# Designing a minibinder against a bacterial EFR1 family ferredoxin

The target is a bacterial EFR1 family ferredoxin, or possibly one domain of it.

Target sequence: MIIYFSGTGNCQYVAEQIASAVDDKAVSVEDSDGKIALKKGEIFGIVFPTHFWEVPAIMREFLEKANITAEGEIYAFAIATYGTTPGCSGTDAKKLLQKKGIDLNAAFSLKMPDNWTPMFDLSDAEKVRRQNVEADNKLAELIENIKARVNGNHATPKAPYFVRTLSDKMYLKARRTSNFYVEDSCIGCGLCAKQCPVQAIKIQNGKPVWTKEHCTLCLRCLHLCPKFSIQYGDGKTKRHGQYHHP

Starting design: DELEEILREALRVLRFAIEDGPNYDPSDDDDDDFFDDYDYSDEERWRYLLFHALEMLRHVLYMIRQ

Structure prediction before any mutation:
Amino acid sequence: MIIYFSGTGNCQYVAEQIASAVDDKAVSVEDSDGKIALKKGEIFGIVFPTHFWEVPAIMREFLEKANITAEGEIYAFAIATYGTTPGCSGTDAKKLLQKKGIDLNAAFSLKMPDNWTPMFDLSDAEKVRRQNVEADNKLAELIENIKARVNGNHATPKAPYFVRTLSDKMYLKARRTSNFYVEDSCIGCGLCAKQCPVQAIKIQNGKPVWTKEHCTLCLRCLHLCPKFSIQYGDGKTKRHGQYHHP
Amino acid sequence: DELEEILREALRVLRFAIEDGPNYDPSDDDDDDFFDDYDYSDEERWRYLLFHALEMLRHVLYMIRQ
């Protein structure tokens, strides 16, 4: 079984490709009750984007609440997708699973187009296409490593774990929903509220309102908006474009 | 105060990269005991520390402007 979180489709695609290759299932944290029973010899994978050097808040909370049991030895792996660095996410994944009684056998990383468009410019469609082609090539290699049950932390370049004292503060500040704003082009369609993975958005007076102080920072609402009316921070997101995995 | 804490931690990370970078050994990271089979050269260790410090600084600068 492969459990994933995906803001805009990268990790869904990765999880589905792996599940198909190993004749198994890919399940979103958004669709799982967190009760996972594994048989001897099964593969258990977690697939997630790197958020601010870390495992995303939604994945962390899912794993903290999950009940995972194994009937003997299993192969457990983690995959962090990233734009610049997987940070400490491999070590985070190991620590989270150890608390559930699961020994992580391997951590991997995969460079993909990064939907953190406050800083990444995804407006060049040809550049994004080439990045996805390169990611597909690397994914094929990663699948062979999983089939071979490779061990170790291959989520490189690795950050020293002590940087978590900074990354925790940065991530918490970035997750403040007051960082989002809505332009006048909003048509009140409600798609952002419907699709928010942590139900942080409601429609009030025909406009989205964030009803939670913090979200998981997946930017799905920004990227999914059919009018591109949801923006973040200083507004560079408007120039940097929207992204969904093809 | 939240911004002051972020800046203080950013200075700590940068100071570590500058002062300890040449002597940093990934095997000394007590929280990363996860089958580290890759033997980093001194230059690779320095390059990775600088890389992370710079990327974290870029994000801190973004946070300041909000």

The starting design has 66 residues, with two helices joined by a long, acidic loop. It cannot be placed on the target with confidence. All structures and binding effects described here come from computation, not experiment. Each step is compared with the reference, the best design so far, and every replacement is in the binder.

## Helix 2 and the connecting loop

What does Glu55→Asn do in helix 2, where the glutamate has no reliably known partner? Predicted binding is weaker. The placement stays uncertain, so contacts cannot explain the loss.

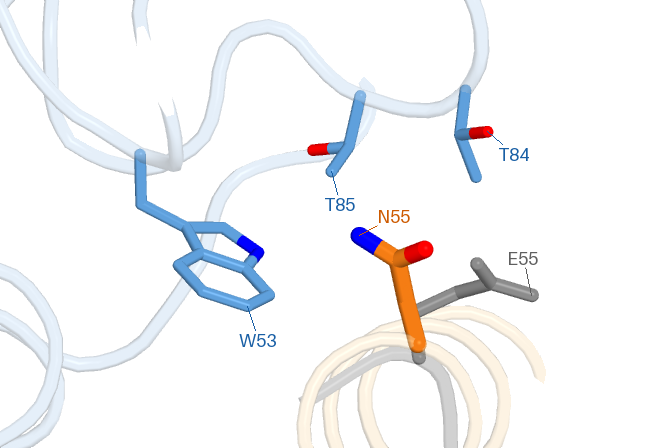
Glu55→Asn near target Trp53, Thr84 and Thr85, with the old side chain gray, the new one orange and target residues blue. Only one of the repeated predictions is pictured each time, with dashes for its possible hydrogen bonds; the text goes by what most predictions agree on, which may be fewer bonds.

How does Tyr38→Glu fare in the loop, where the tyrosine's contacts are equally uncertain? Predicted affinity is essentially unchanged. Trading the ring for an acid leaves the pose unresolved, and the starting design remains the reference.

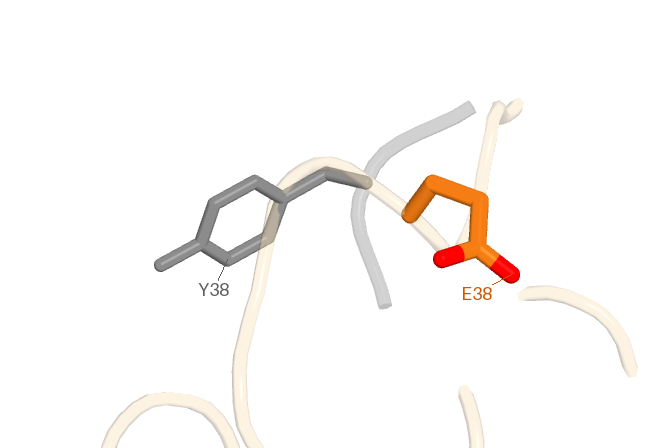
Tyr38→Glu, with no target residue near enough to be drawn.

What happens with Glu55→Asp, which shortens that helix 2 side chain but keeps its charge? The modelled interface improves greatly, and this design becomes the reference. The binder now has a defined position, with Asp55 hydrogen bonding to target Trp53 and resting against Thr84. Since neither the longer glutamate nor the neutral asparagine achieves this, the site probably needs both short reach and a carboxylate, a strong acceptor for tryptophan's ring NH.

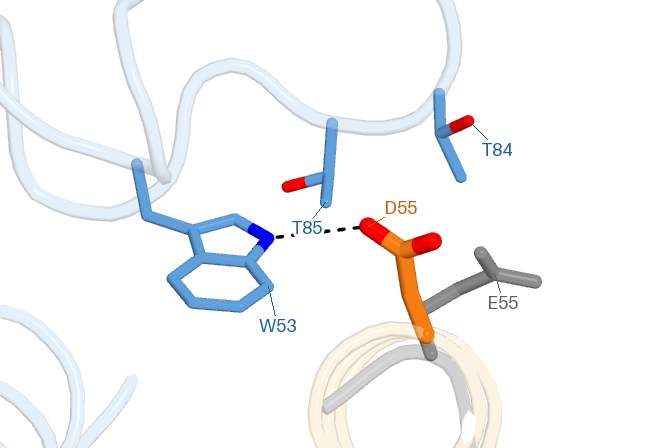
Glu55→Asp beside target Trp53, Thr84 and Thr85.

What follows from Glu9→Ala/Asp29→Tyr/Asp32→Leu? Glu9, in helix 1, lies against target Thr165 and Leu166. Both loop aspartates form salt bridges with target Lys158, while Asp29 also hydrogen bonds to the Tyr161 backbone and Asp32 to Thr91. Predicted affinity falls sharply, and the pose becomes unreliable. Removing the charge partners of Lys158 is a plausible cause, but the replacements cannot be judged separately.

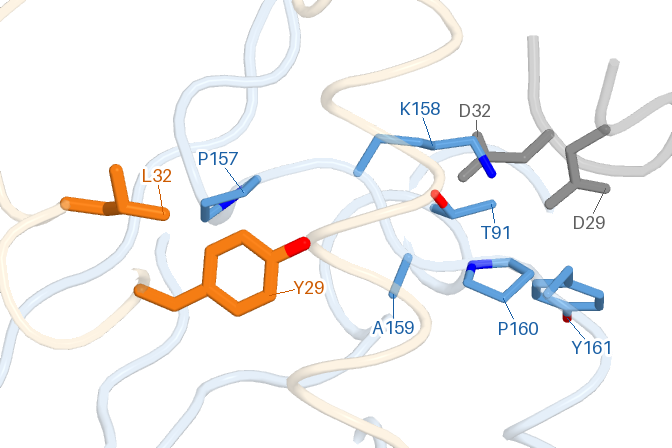
Asp32→Leu and Asp29→Tyr, laid onto the earlier pose, near target Thr91, Lys158 and Tyr161.

## Along both helices

What is the effect of Val13→Ile, where the helix 1 valine sits against target Val163? Predicted binding is much weaker. Isoleucine keeps that contact and reaches Leu166, and binder Leu49 now meets target Pro160. These added contacts do not explain the loss, though the extra carbon may crowd a snug site.

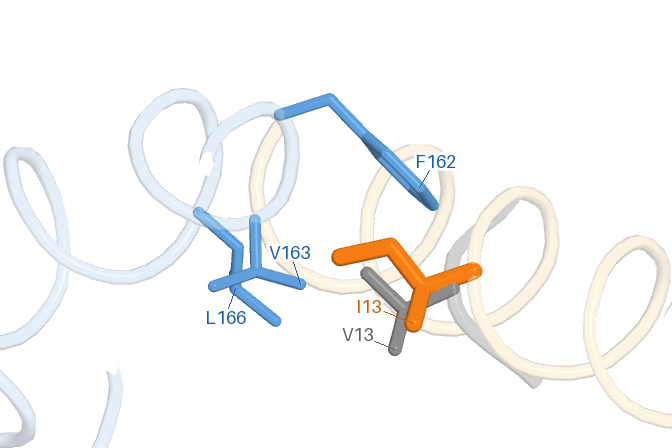
Val13→Ile facing target Phe162, Val163 and Leu166.

What comes of Arg45→Glu, at a helix 2 position that only grazes target Pro157? The design ranks far worse and has no dependable placement. So slight a contact hardly accounts for this. The reversed charge might repel the binder's own acidic loop and disturb its shape.

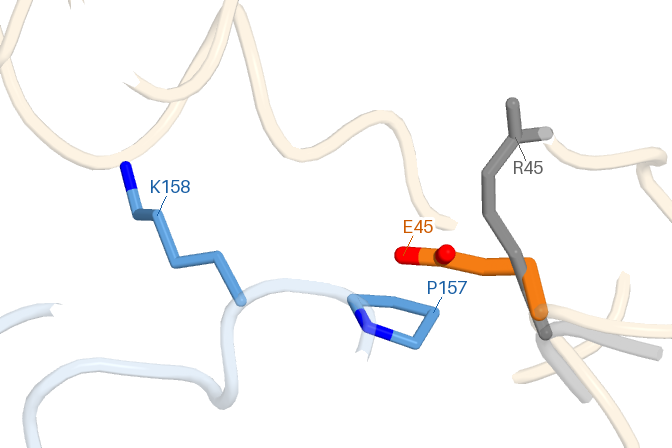
Arg45→Glu near target Pro157 and Lys158.

How does helix 1 take Ile6→Tyr, where isoleucine nestles against target Lys169 and Met170? The modelled interface deteriorates severely, and the binder's position becomes uncertain. A long, rigid ring probably cannot fit where a compact aliphatic group lies against the target helix.

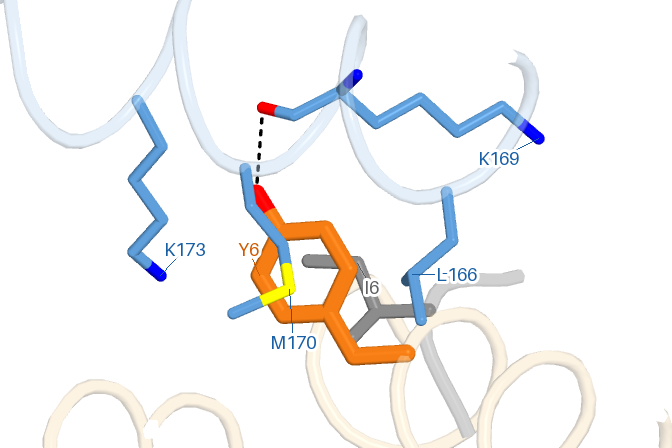
Ile6→Tyr among target Leu166, Lys169, Met170 and Lys173.

## The loop and nearby helix residues

What does Asp36→Glu change, given that this loop aspartate just brushes target Asn153? Predicted affinity holds about level, so the reference stands. Glu36 finds no lasting partner. Binder Phe35 gains target Lys94, Leu104 and Gly152, while binder Phe34 leaves Leu104, Ala106 and Ala107, suggesting that the loop can settle in comparable arrangements.

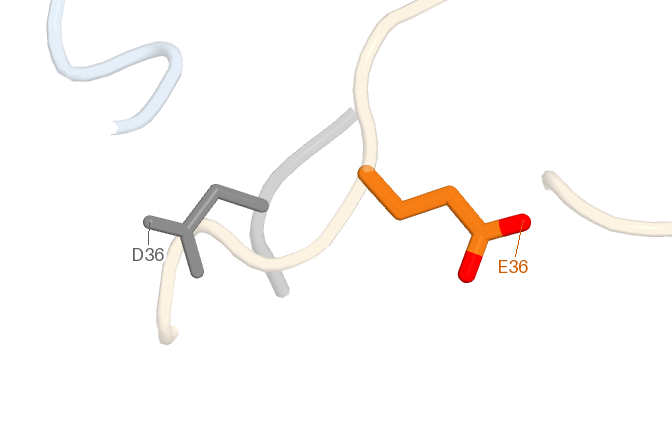
Asp36→Glu, with the old binder laid onto the new pose and no target residue close enough to be drawn.

What about Phe35→Tyr, which adds a hydroxyl to a loop ring lying against target Lys158? The design ranks about the same and is not carried forward. Tyrosine keeps that contact, and binder Tyr62 picks up target Trp116. The hydroxyl apparently adds little.

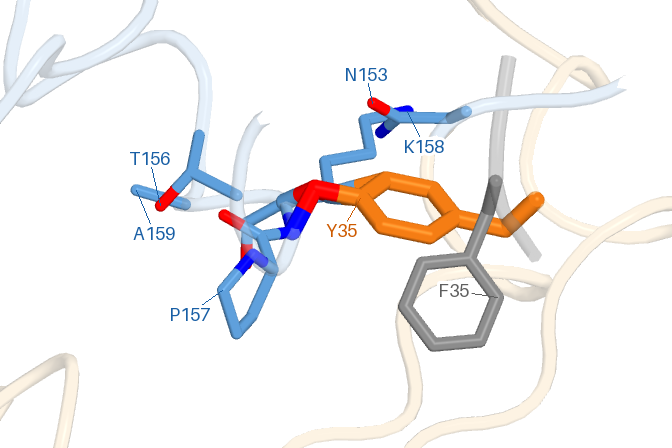
Phe35→Tyr near target Asn153, Pro157 and Lys158.

Where does Phe51→Ile lead, with the helix 2 ring resting on target Thr84? It is expected to reduce affinity. Isoleucine scarcely reaches Thr84, and amid other shifts, binder Phe34 loses target Ala106 and Ala107, and binder Val60 loses Leu166. The broad ring likely covers this surface better than a short, branched side chain.

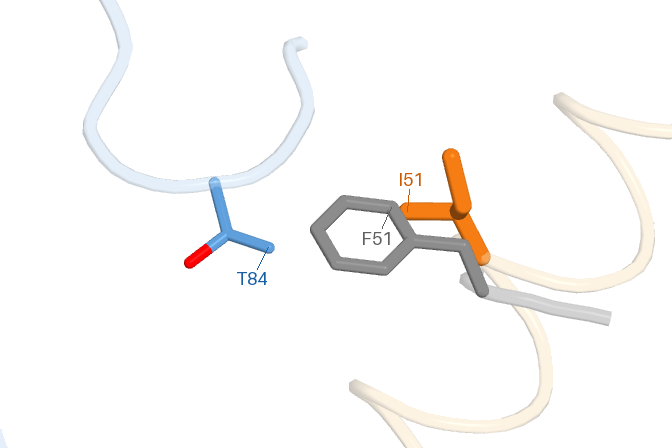
Phe51→Ile beside target Thr84.

How does Arg12→Ile/Asp36→Glu/Tyr48→Leu turn out? Arg12 in helix 1 lies on target Phe162, Asp36 skims Asn153, and Tyr48 in helix 2 spans Thr85, Thr156 and Pro157. Predicted binding is far weaker. Ile12 hardly meets Phe162, Glu36 has no steady partner, Leu48 retains only Pro157, and binder Tyr40 loses that proline. Since Asp36→Glu alone was neutral, the shorter side chains at 12 and 48 are the likelier causes, though neither is isolated.

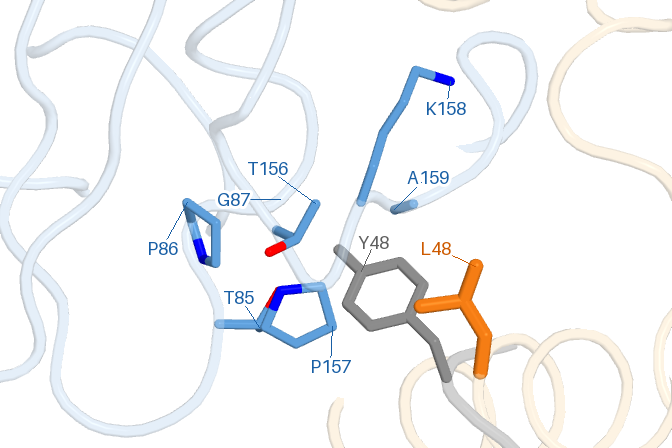
Tyr48→Leu near target Thr85, Gly87, Thr156 and Pro157.

## The hydrophobic face and the chain ends

What results from Met56→Ile, where the helix 2 methionine fits among target Trp53, Val163, Leu166 and Ser167? Predicted affinity falls steeply, and no reliable pose remains. Methionine's slender, flexible chain probably threads between these residues in a way that isoleucine, branched near the backbone, cannot.

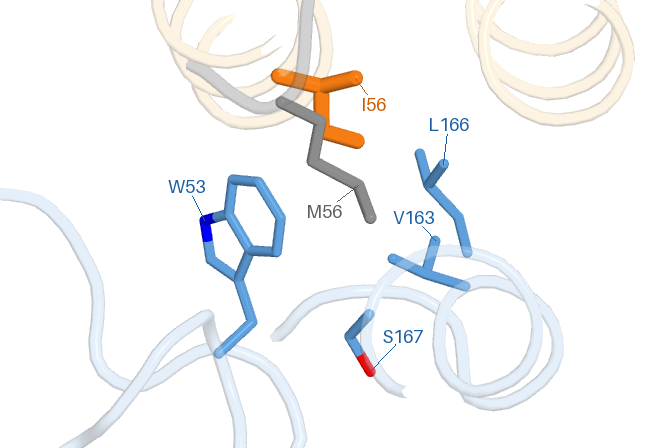
Met56→Ile among target Trp53, Val163, Leu166 and Ser167.

What does Phe35→Ile/His52→Leu/Gln66→Met bring? Phe35 lies on target Lys158, and His52 in helix 2 on Trp53. The terminal Gln66 touches Gly233 and hydrogen bonds to the Asp234 backbone. Predicted binding is stronger, and all three replacements enter the reference.

Ile35 now meets target Leu104 and Gly152, Leu52 stays on Trp53, and Met66 touches Asn179 and Gly233. Binder Glu2 gains a salt bridge with target Lys173 and binder Ala10 reaches Leu166, although Phe34 and His59 shed some contacts. Better nonpolar packing, such as leucine against the tryptophan ring, may explain the gain, but no single replacement can take the credit.

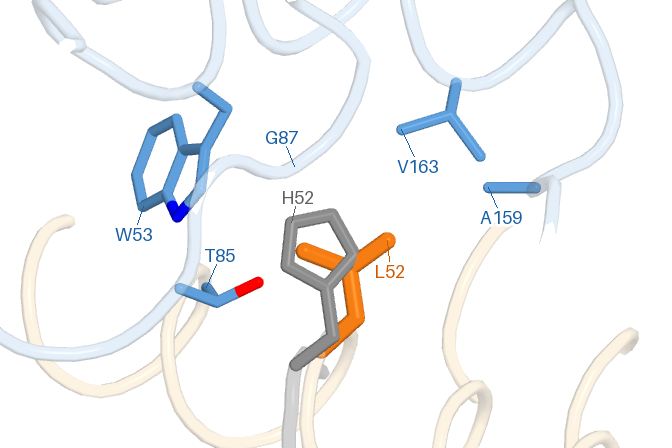
His52→Leu near target Trp53, Thr85, Ala159 and Val163.

How does Leu3→Asp behave in helix 1, where leucine leans on target Lys173? Predicted affinity barely moves, and the reference keeps its leucine. Asp3 forms a salt bridge with the lysine, while binder Glu2, Glu9 and Ala10 lose some packing and other contacts appear farther along the chain. The gains and losses seem to cancel.

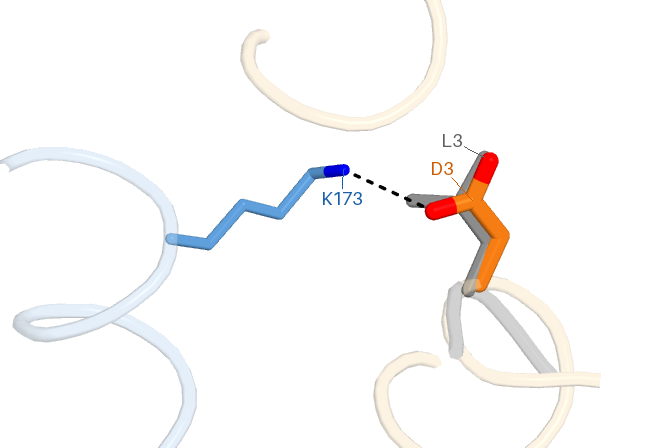
Leu3→Asp beside target Lys173.

What is the result of Leu49→Ala, at a helix 2 residue resting on target Ala159? The modelled interface deteriorates markedly. Alanine makes no persistent target contact. Among wider shifts, binder Glu2 loses its salt bridge to target Lys173 and binder Ile6 leaves Met170. Leucine's bulk probably fills a gap and helps seat both helices.

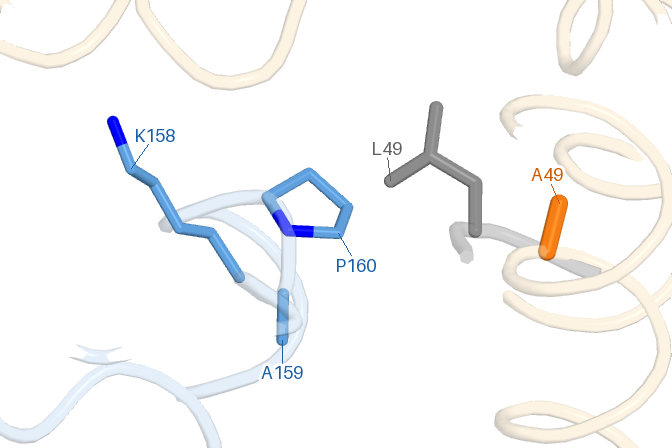
Leu49→Ala near target Lys158, Ala159 and Pro160.

## What the predictions favor

The best design carries Phe35→Ile/His52→Leu/Glu55→Asp/Gln66→Met. It ranks far better than the start, and its predicted interface is confident.

Final design: DELEEILREALRVLRFAIEDGPNYDPSDDDDDDFIDDYDYSDEERWRYLLFLALDMLRHVLYMIRM

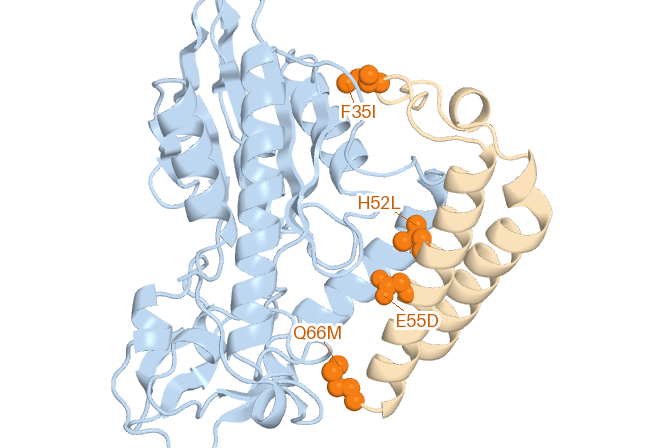
The final complex, with the target pale blue, the binder pale orange and side chains that differ from the start as orange spheres.

The predictions favor a short acid at binder position 55, hydrogen bonding to target Trp53, with closely fitted hydrophobic residues around it. These include flexible Met56, aromatic Phe51 against target Thr84, and Leu49 against target Ala159. On helix 1, compact Ile6 and Val13 suit the target helix running from Val163 to Met170.

Evidence from combined replacements is less specific. It supports Ile35, Leu52 and Met66 as a set, keeping the acids at 9, 29 and 32, and retaining long Arg12 and aromatic Tyr48. In the final model, binder Asp29 pairs with target Lys158 and binder Asp32 with Lys95. Positions 3 and 36 tolerate the replacements tried, as does 35 with tyrosine.

The models argue against glutamate or asparagine at 55, added bulk at 6 or 13, isoleucine at 51 or 56, alanine at 49, and reversing the charge of Arg45.